# Shaping a minibinder for tRNA-specific adenosine deaminase

The target is tRNA-specific adenosine deaminase from Gordonia.

Target sequence: MSPDDHDDVHLRRAIELAAAARARGDHPFGSLLVAPDGGVVAEGMNTVDTAGDPTGHAETNVVRAVGHLDPAARAGLTLYTSTEPCAMCAGAIYWAGIGTVVYALGEDELREMTGDDPANPTLAMPCRRIFEAGSRPIVVRGPFALDAARGVHAGFWQHS

Starting minibinder: QLPSSDEQLDGIIYIAQMVDKLKKEGSLSEEDKKRIKELRELLKQNERAYNAVKDAIEMLLNQ

Predicted structure:
Amino acid sequence: MSPDDHDDVHLRRAIELAAAARARGDHPFGSLLVAPDGGVVAEGMNTVDTAGDPTGHAETNVVRAVGHLDPAARAGLTLYTSTEPCAMCAGAIYWAGIGTVVYALGEDELREMTGDDPANPTLAMPCRRIFEAGSRPIVVRGPFALDAARGVHAGFWQHS
Amino acid sequence: QLPSSDEQLDGIIYIAQMVDKLKKEGSLSEEDKKRIKELRELLKQNERAYNAVKDAIEMLLNQ
């Protein structure tokens, strides 16, 4: 399914950030937070390798950047991310109080690309399952069929 | 004159793939370098896109 024009613009930016992360030596993941008026509040990239932080995922980095906002402002934000948040990032998004998550590439589709290689550990847990365990609603949209969401990973997971 | 969002995204993905190629193969072809130079000029039209990959571009072109 294709995203609407508003989601398309921000998902493409998330993928652009994913490609930038890859280009500088990190994993290909990008995220951004958008306010209800359409303003981009924060952008984040994977920093696992360049920061030496195994938890430095794009979603986690970007939600940490908005801790200064009050809870109502964070609840109004939409997180756009190139790939479905893993269980760690879903927890971070939940505790940050983010109201909406939109993702392009599904975790299941990513797992097909990472394969059985032990150098590419996986955690098969849909983000919706994590959010359903919470006491607050989080709106989730995705996956969306954007060729670039898959393309930014091409060749990356082979013997990385 | 302004590149489409698709062209910018494809360009940044290509830069990332060229970093992988250099790392794996040790060199870039003259065609690769020509394409990277063209992408640098295209991406400079969008400061946010260019700043995201400018260090990678300069590293690739110094090979």

Every structure and binding effect described here is predicted by computation, not measured.

## Along the binder's first helix

Does D6N enhance predicted binding to the target? No, it is essentially unaltered. Binder D6 forms a salt bridge with target R12, and asparagine replaces that with a hydrogen bond to the same arginine. A neutral polar partner seems to serve about as well as a charged one. The starting sequence remains the working design.

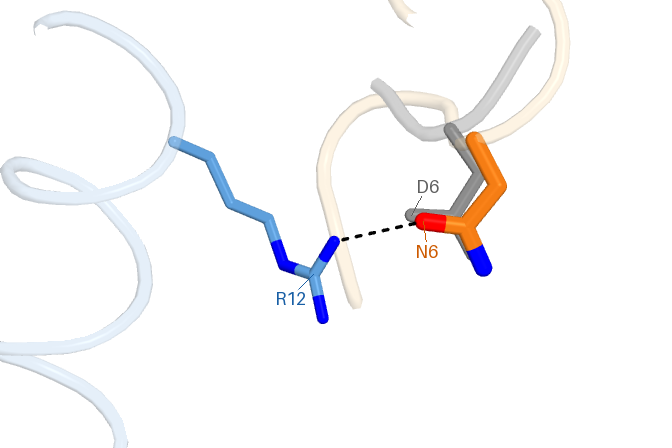
D6N beside target R12, with the old side chain in gray, the new one in orange and target residues in blue. Each close-up shows one of several predicted models, with close polar atoms joined by dashes; the discussion ignores those that don't recur across predictions.

Is modelled binding preserved, improved or reduced after L9A? Reduced. Binder L9 nestles among target R12, I15, E16 and A148, whereas the alanine mutant cannot be placed reliably on the target. A lone methyl group probably leaves too much of this hollow empty, and leucine stays.

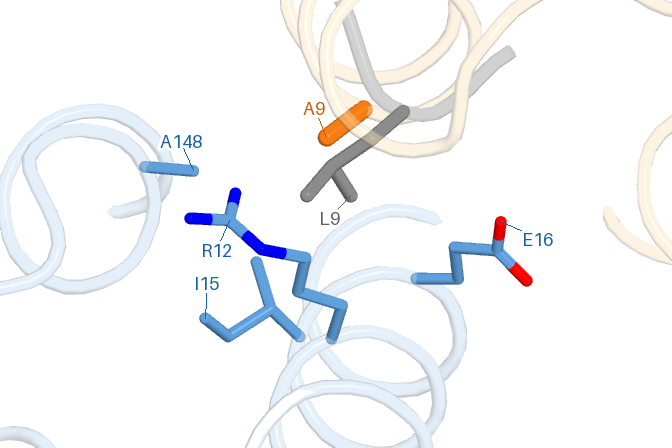
L9A with target R12, I15, E16 and A148.

Does V19D make the predicted association less stable? Yes, it does. Binder V19 rests against target A23, and with aspartate there no dependable complex emerges. An alanine side chain offers a carboxylate neither a countercharge nor a hydrogen bond, which may explain the loss. The swap is dropped.

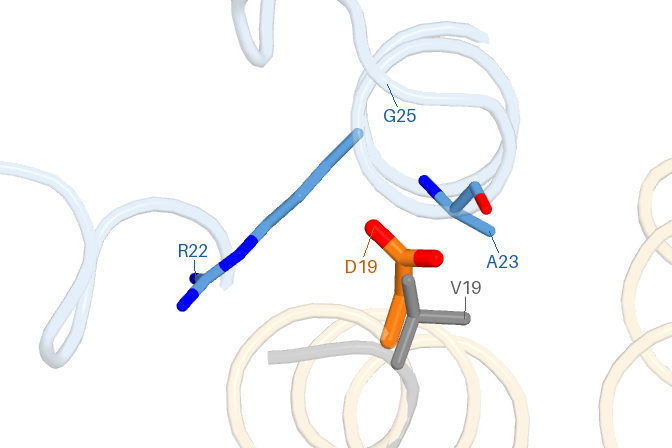
V19D near target R22, A23 and G25.

## The third helix and the center of the interface

What binding outcome is expected from A49V? One comparable to the working design. Binder A49, on helix 3, only grazes target R13 and E16, and valine does the same. Neighboring binder R48 stops leaning on target R13, at no evident cost. The extra bulk finds nothing new to hold, so A49 is retained.

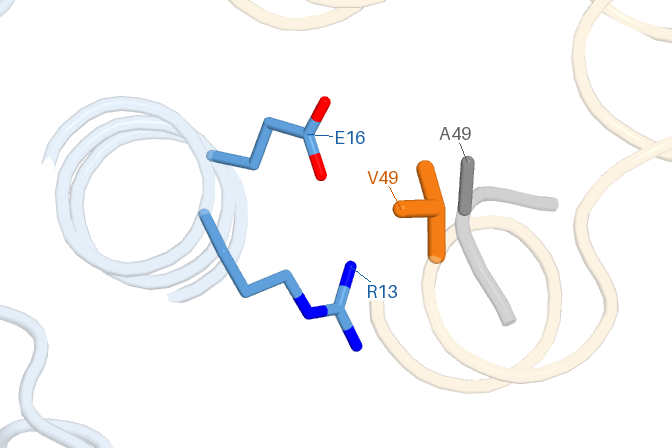
A49V next to target R13 and E16.

Would I13R+A16S+A56L hurt how the binder sticks? Yes, it is predicted to hurt badly. In the working design, binder I13 lies against target A148 and V152, binder A16 against target R22 and A23, and binder A56 against target A23. The mutant has no trustworthy bound structure. It brings charge, polarity and bulk to a mostly nonpolar surface all at once, so this result cannot single out a cause. All three swaps are discarded.

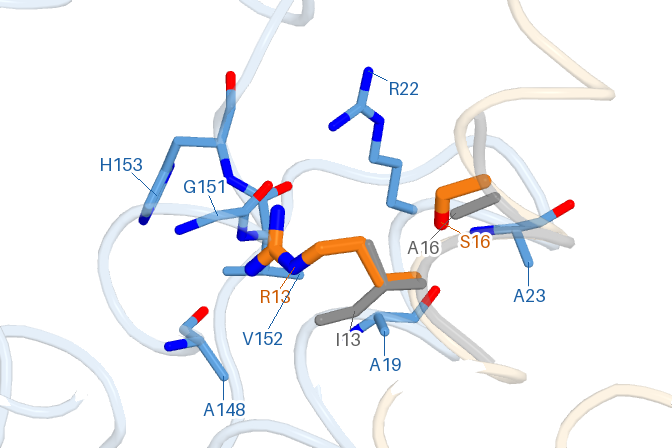
I13R and A16S laid onto the earlier design's pose, among target A19, R22, A23, A148, G151, V152 and H153.

Does A16D+Q17M+R48Q enhance computed binding? No, it reduces it sharply. Before the swaps, binder A16 fits against target R22 and A23, and binder Q17 just brushes target R22 and A154. Binder R48 forms a salt bridge with target E43 while pressing against the like-charged target R13. Afterward, the binder's position is uncertain. Burying an aspartate at position 16 is a plausible problem, but the other swaps may contribute. The working design is unchanged.

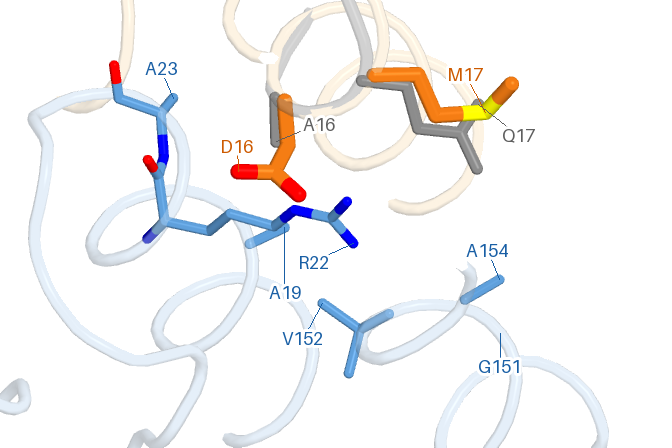
A16D and Q17M overlaid on the earlier design's pose, with target A19, R22, A23, G151, V152 and A154.

With A56L alone, is predicted binding preserved, improved or reduced? Reduced. Binder A56 meets target A23, methyl against methyl, and the leucine mutant yields no convincing arrangement. The helices probably pass too close here for a larger side chain. The loss is smaller than with I13R+A16S+A56L, suggesting that the other two swaps added to that damage. Alanine stays.

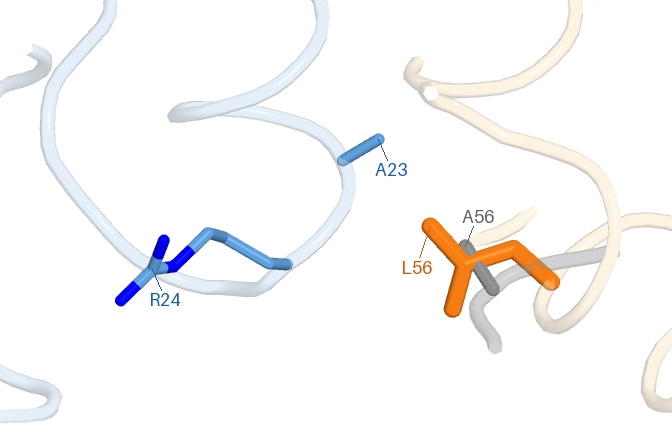
A56L facing target A23 and R24.

## The inner face of helix 1

Does L9F make the modelled association less stable? Yes. Leucine's fit among target R12, I15, E16 and A148 gives way to a complex that cannot be modelled with confidence. Since both alanine and phenylalanine do worse, this hollow appears to select for size and shape, and a flat, rigid ring may not fit where a branched chain does. L9 is kept.

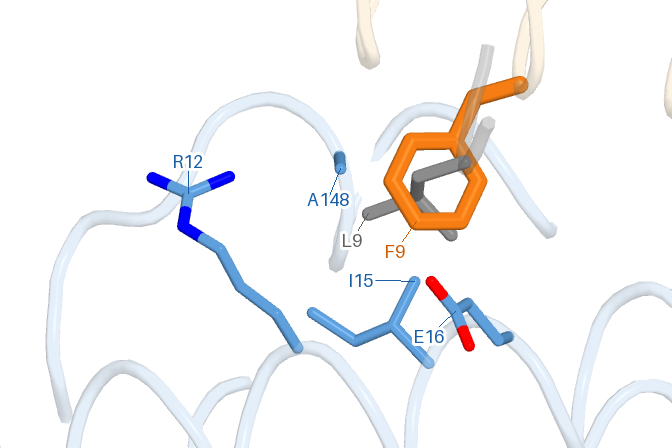
L9F amid target R12, I15, E16 and A148.

How is A16E expected to bind compared with the working design? Much more weakly. Binder A16 tucks against target R22 and A23, and the glutamate mutant has no well-defined bound position. An acid near an arginine might look attractive, but this spot probably lacks room for a long, charged side chain. The swap is set aside.

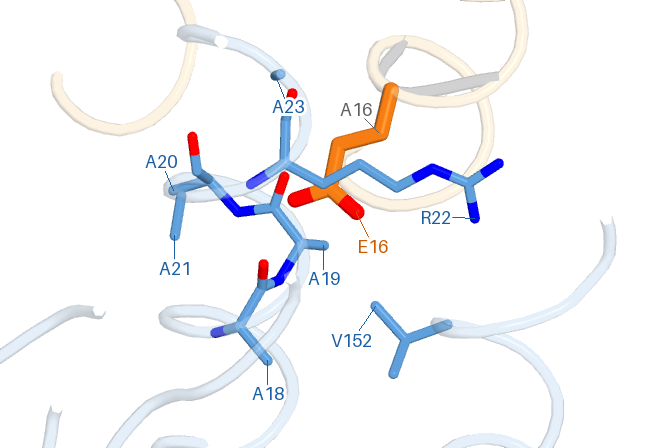
A16E laid onto the earlier design's pose, with target A18 through A23 and V152.

## Around target R13 and E16

Would R48T hurt binding? No, it is predicted to help. Binder R48 pairs with target E43 but also sits against the positive target R13. Threonine gives up both interactions, and the position instead makes a backbone hydrogen bond with target R13. Binder Q8 also gains a hydrogen bond to target E16. In this setting, the new bonds and the relief from repulsion may outweigh the lost salt bridge. This mutant becomes the working design.

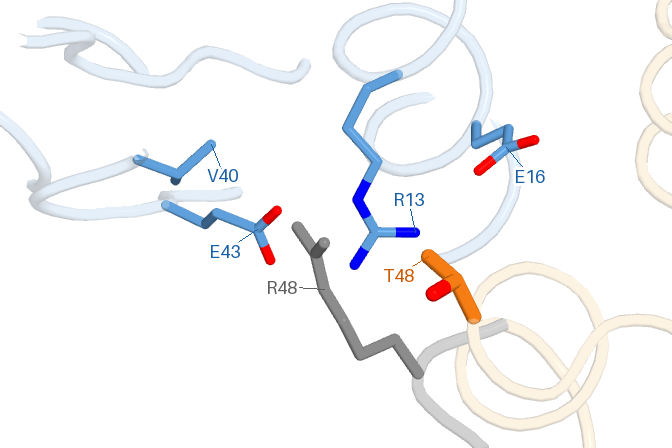
R48T with target R13, E16, V40 and E43.

Does I12Q enhance predicted binding? No, it reduces it. Binder I12 lies across target E16 and A19, while glutamine touches E16 alone. Binder Q8 loses its hydrogen bond to target E16, and binder L9 loses contact with target R12. A new hydrogen bond from binder K24 to the backbone of target Q158 apparently does not compensate. The working design keeps I12.

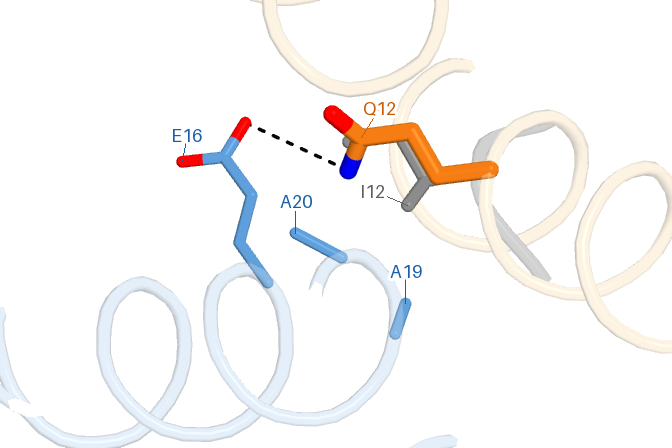
I12Q beside target E16, A19 and A20.

## The middle of helix 1

Is computed binding preserved, improved or reduced by I12W+I13Q+A16Q? Greatly reduced. The swaps replace the binder's central nonpolar patch: I12 on target E16 and A19, I13 on target A148, G151 and V152, and A16 on target R22 and A23. No reliable complex results. Crowding and buried amides are both possible causes, and their shares cannot be separated. None of the swaps carries forward.

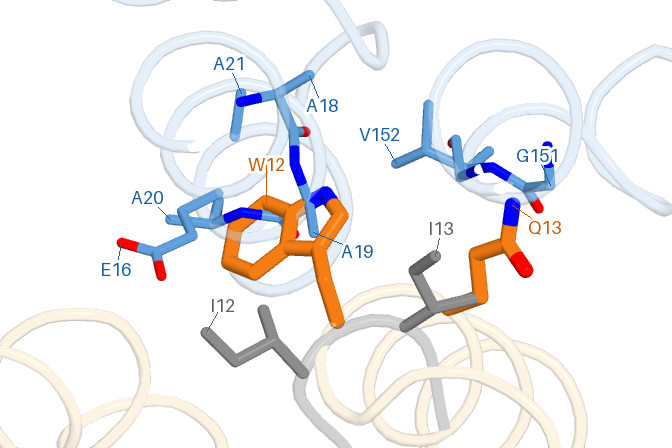
I12W and I13Q superimposed on the earlier design's pose, with target E16, A18 through A21, A148, G151 and V152.

Does I13M make the predicted association less stable? Yes, it weakens it. Methionine still reaches target G151 and V152 but misses target A148, which isoleucine covers. Binder L9 also slips away from target R12. Being hydrophobic seems insufficient here, and isoleucine's compact, branched shape probably matches the surface better. I13 stays.

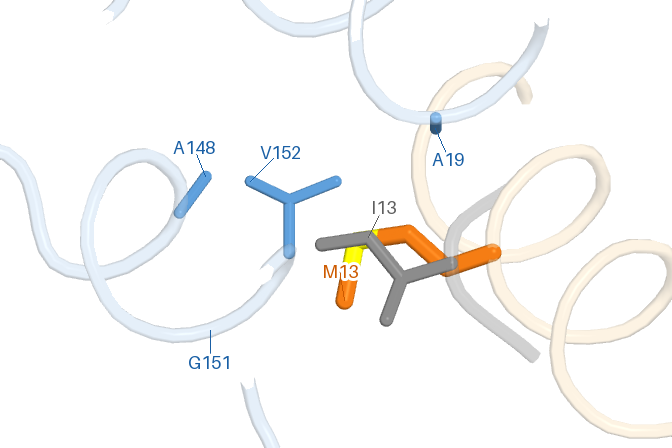
I13M against target A19, A148, G151 and V152.

What is expected of A16E now that the working design carries T48? Binding is again likely to be severely impaired. Alanine's close fit against target R22 and A23 is replaced by an uncertain placement of the binder. The same result with either residue at binder position 48 points to a local problem of size or charge. A16 remains.

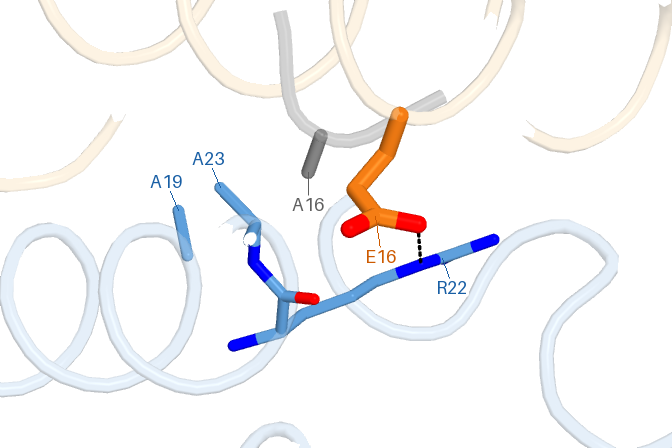
A16E near target A19, R22 and A23.

## Where both binder helices meet target E16

Would A52L hurt how the binder sticks? No, it is predicted to help a great deal. Binder A52 scarcely reaches target R13, E16 and A20. Leucine settles against all of them and against target L17, apparently filling a gap lined by nonpolar side chains and the carbon stems of charged ones. Binder Q8 also draws against target E16, while binder I13 loses touch with target G151. The working design now carries L52 along with T48.

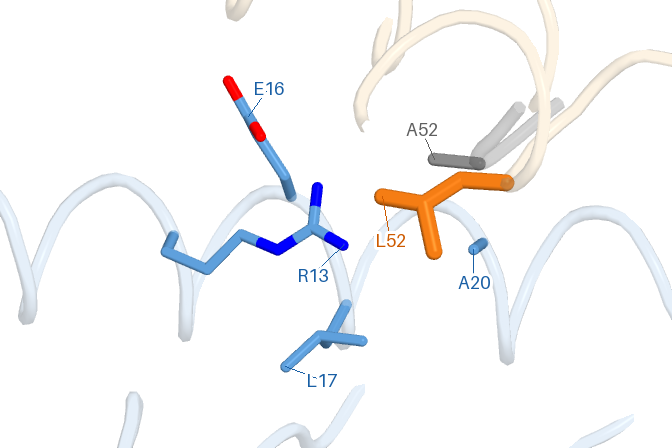
A52L among target R13, E16, L17 and A20.

Does Q8V+I12Q+T48R enhance modelled binding? Yes, it does. Binder V8 keeps the contact with target E16 but cannot make glutamine's hydrogen bond. Binder Q12 now supplies one to E16, while giving up isoleucine's contact with target A19. Binder R48 keeps the backbone hydrogen bond with target R13 and restores the salt bridge to target E43, along with the close, like-charge contact with R13. Binder I13 regains target G151.

Earlier, I12Q alone did worse and removing R48 did better, so context seems to matter. Perhaps V8 leaves target E16 free to pair with Q12, and L52 changes how R48 sits. No swap can be credited individually, and all three are carried forward.

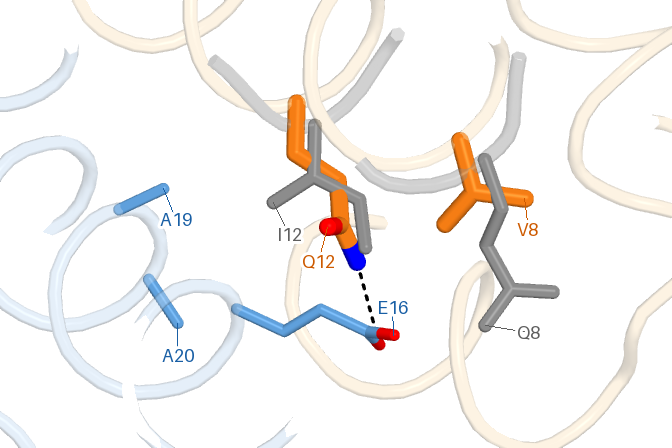
I12Q and Q8V with target E16, A19 and A20.

## The whole interface

This last mutant is the best design overall, predicted to bind far better than the start. Its modelled interface is confident, and its net changes are Q8V+I12Q+A52L.

Final minibinder: QLPSSDEVLDGQIYIAQMVDKLKKEGSLSEEDKKRIKELRELLKQNERAYNLVKDAIEMLLNQ

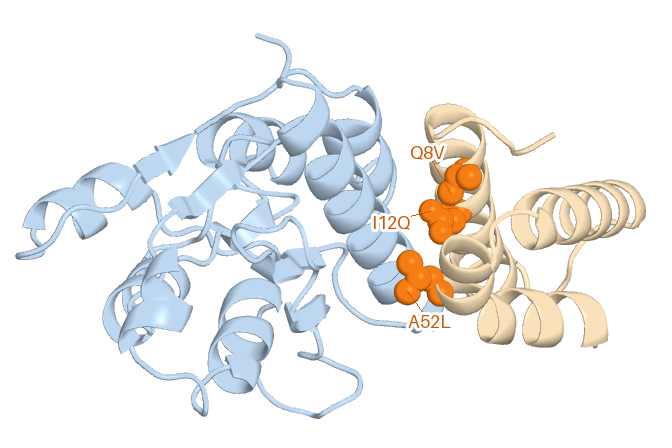
The final complex, with the target in pale blue, the binder in pale orange and side chains that differ from the start as orange spheres.

The predictions favor a binder that fits closely along the target helix from R12 to A23 and covers the neighboring patch at A148, G151 and V152. Branched aliphatic side chains carry this interface: binder L9, I13, V19 and L52, with V53 resting on target A20. Leucine at 52 gives the largest gain. Binder positions 16 and 56, which face target A23, do best as alanine.

Among the polar contacts, target R12 accepts aspartate or asparagine at binder position 6, and target R22 pairs with binder D20, which was never varied. The better designs give target E16 a hydrogen bond from a binder glutamine, either Q8 or Q12 accompanied by V8. Binder position 48 depends on its surroundings: threonine is favored in the starting background, while arginine appears in the best design.

The predictions argue against glutamate at binder position 16, aspartate at 19, leucine at 56, methionine at 13, and either a small or an aromatic side chain at 9. Added bulk is favored where there seems to be a gap to fill, and should be avoided where binder and target already meet closely.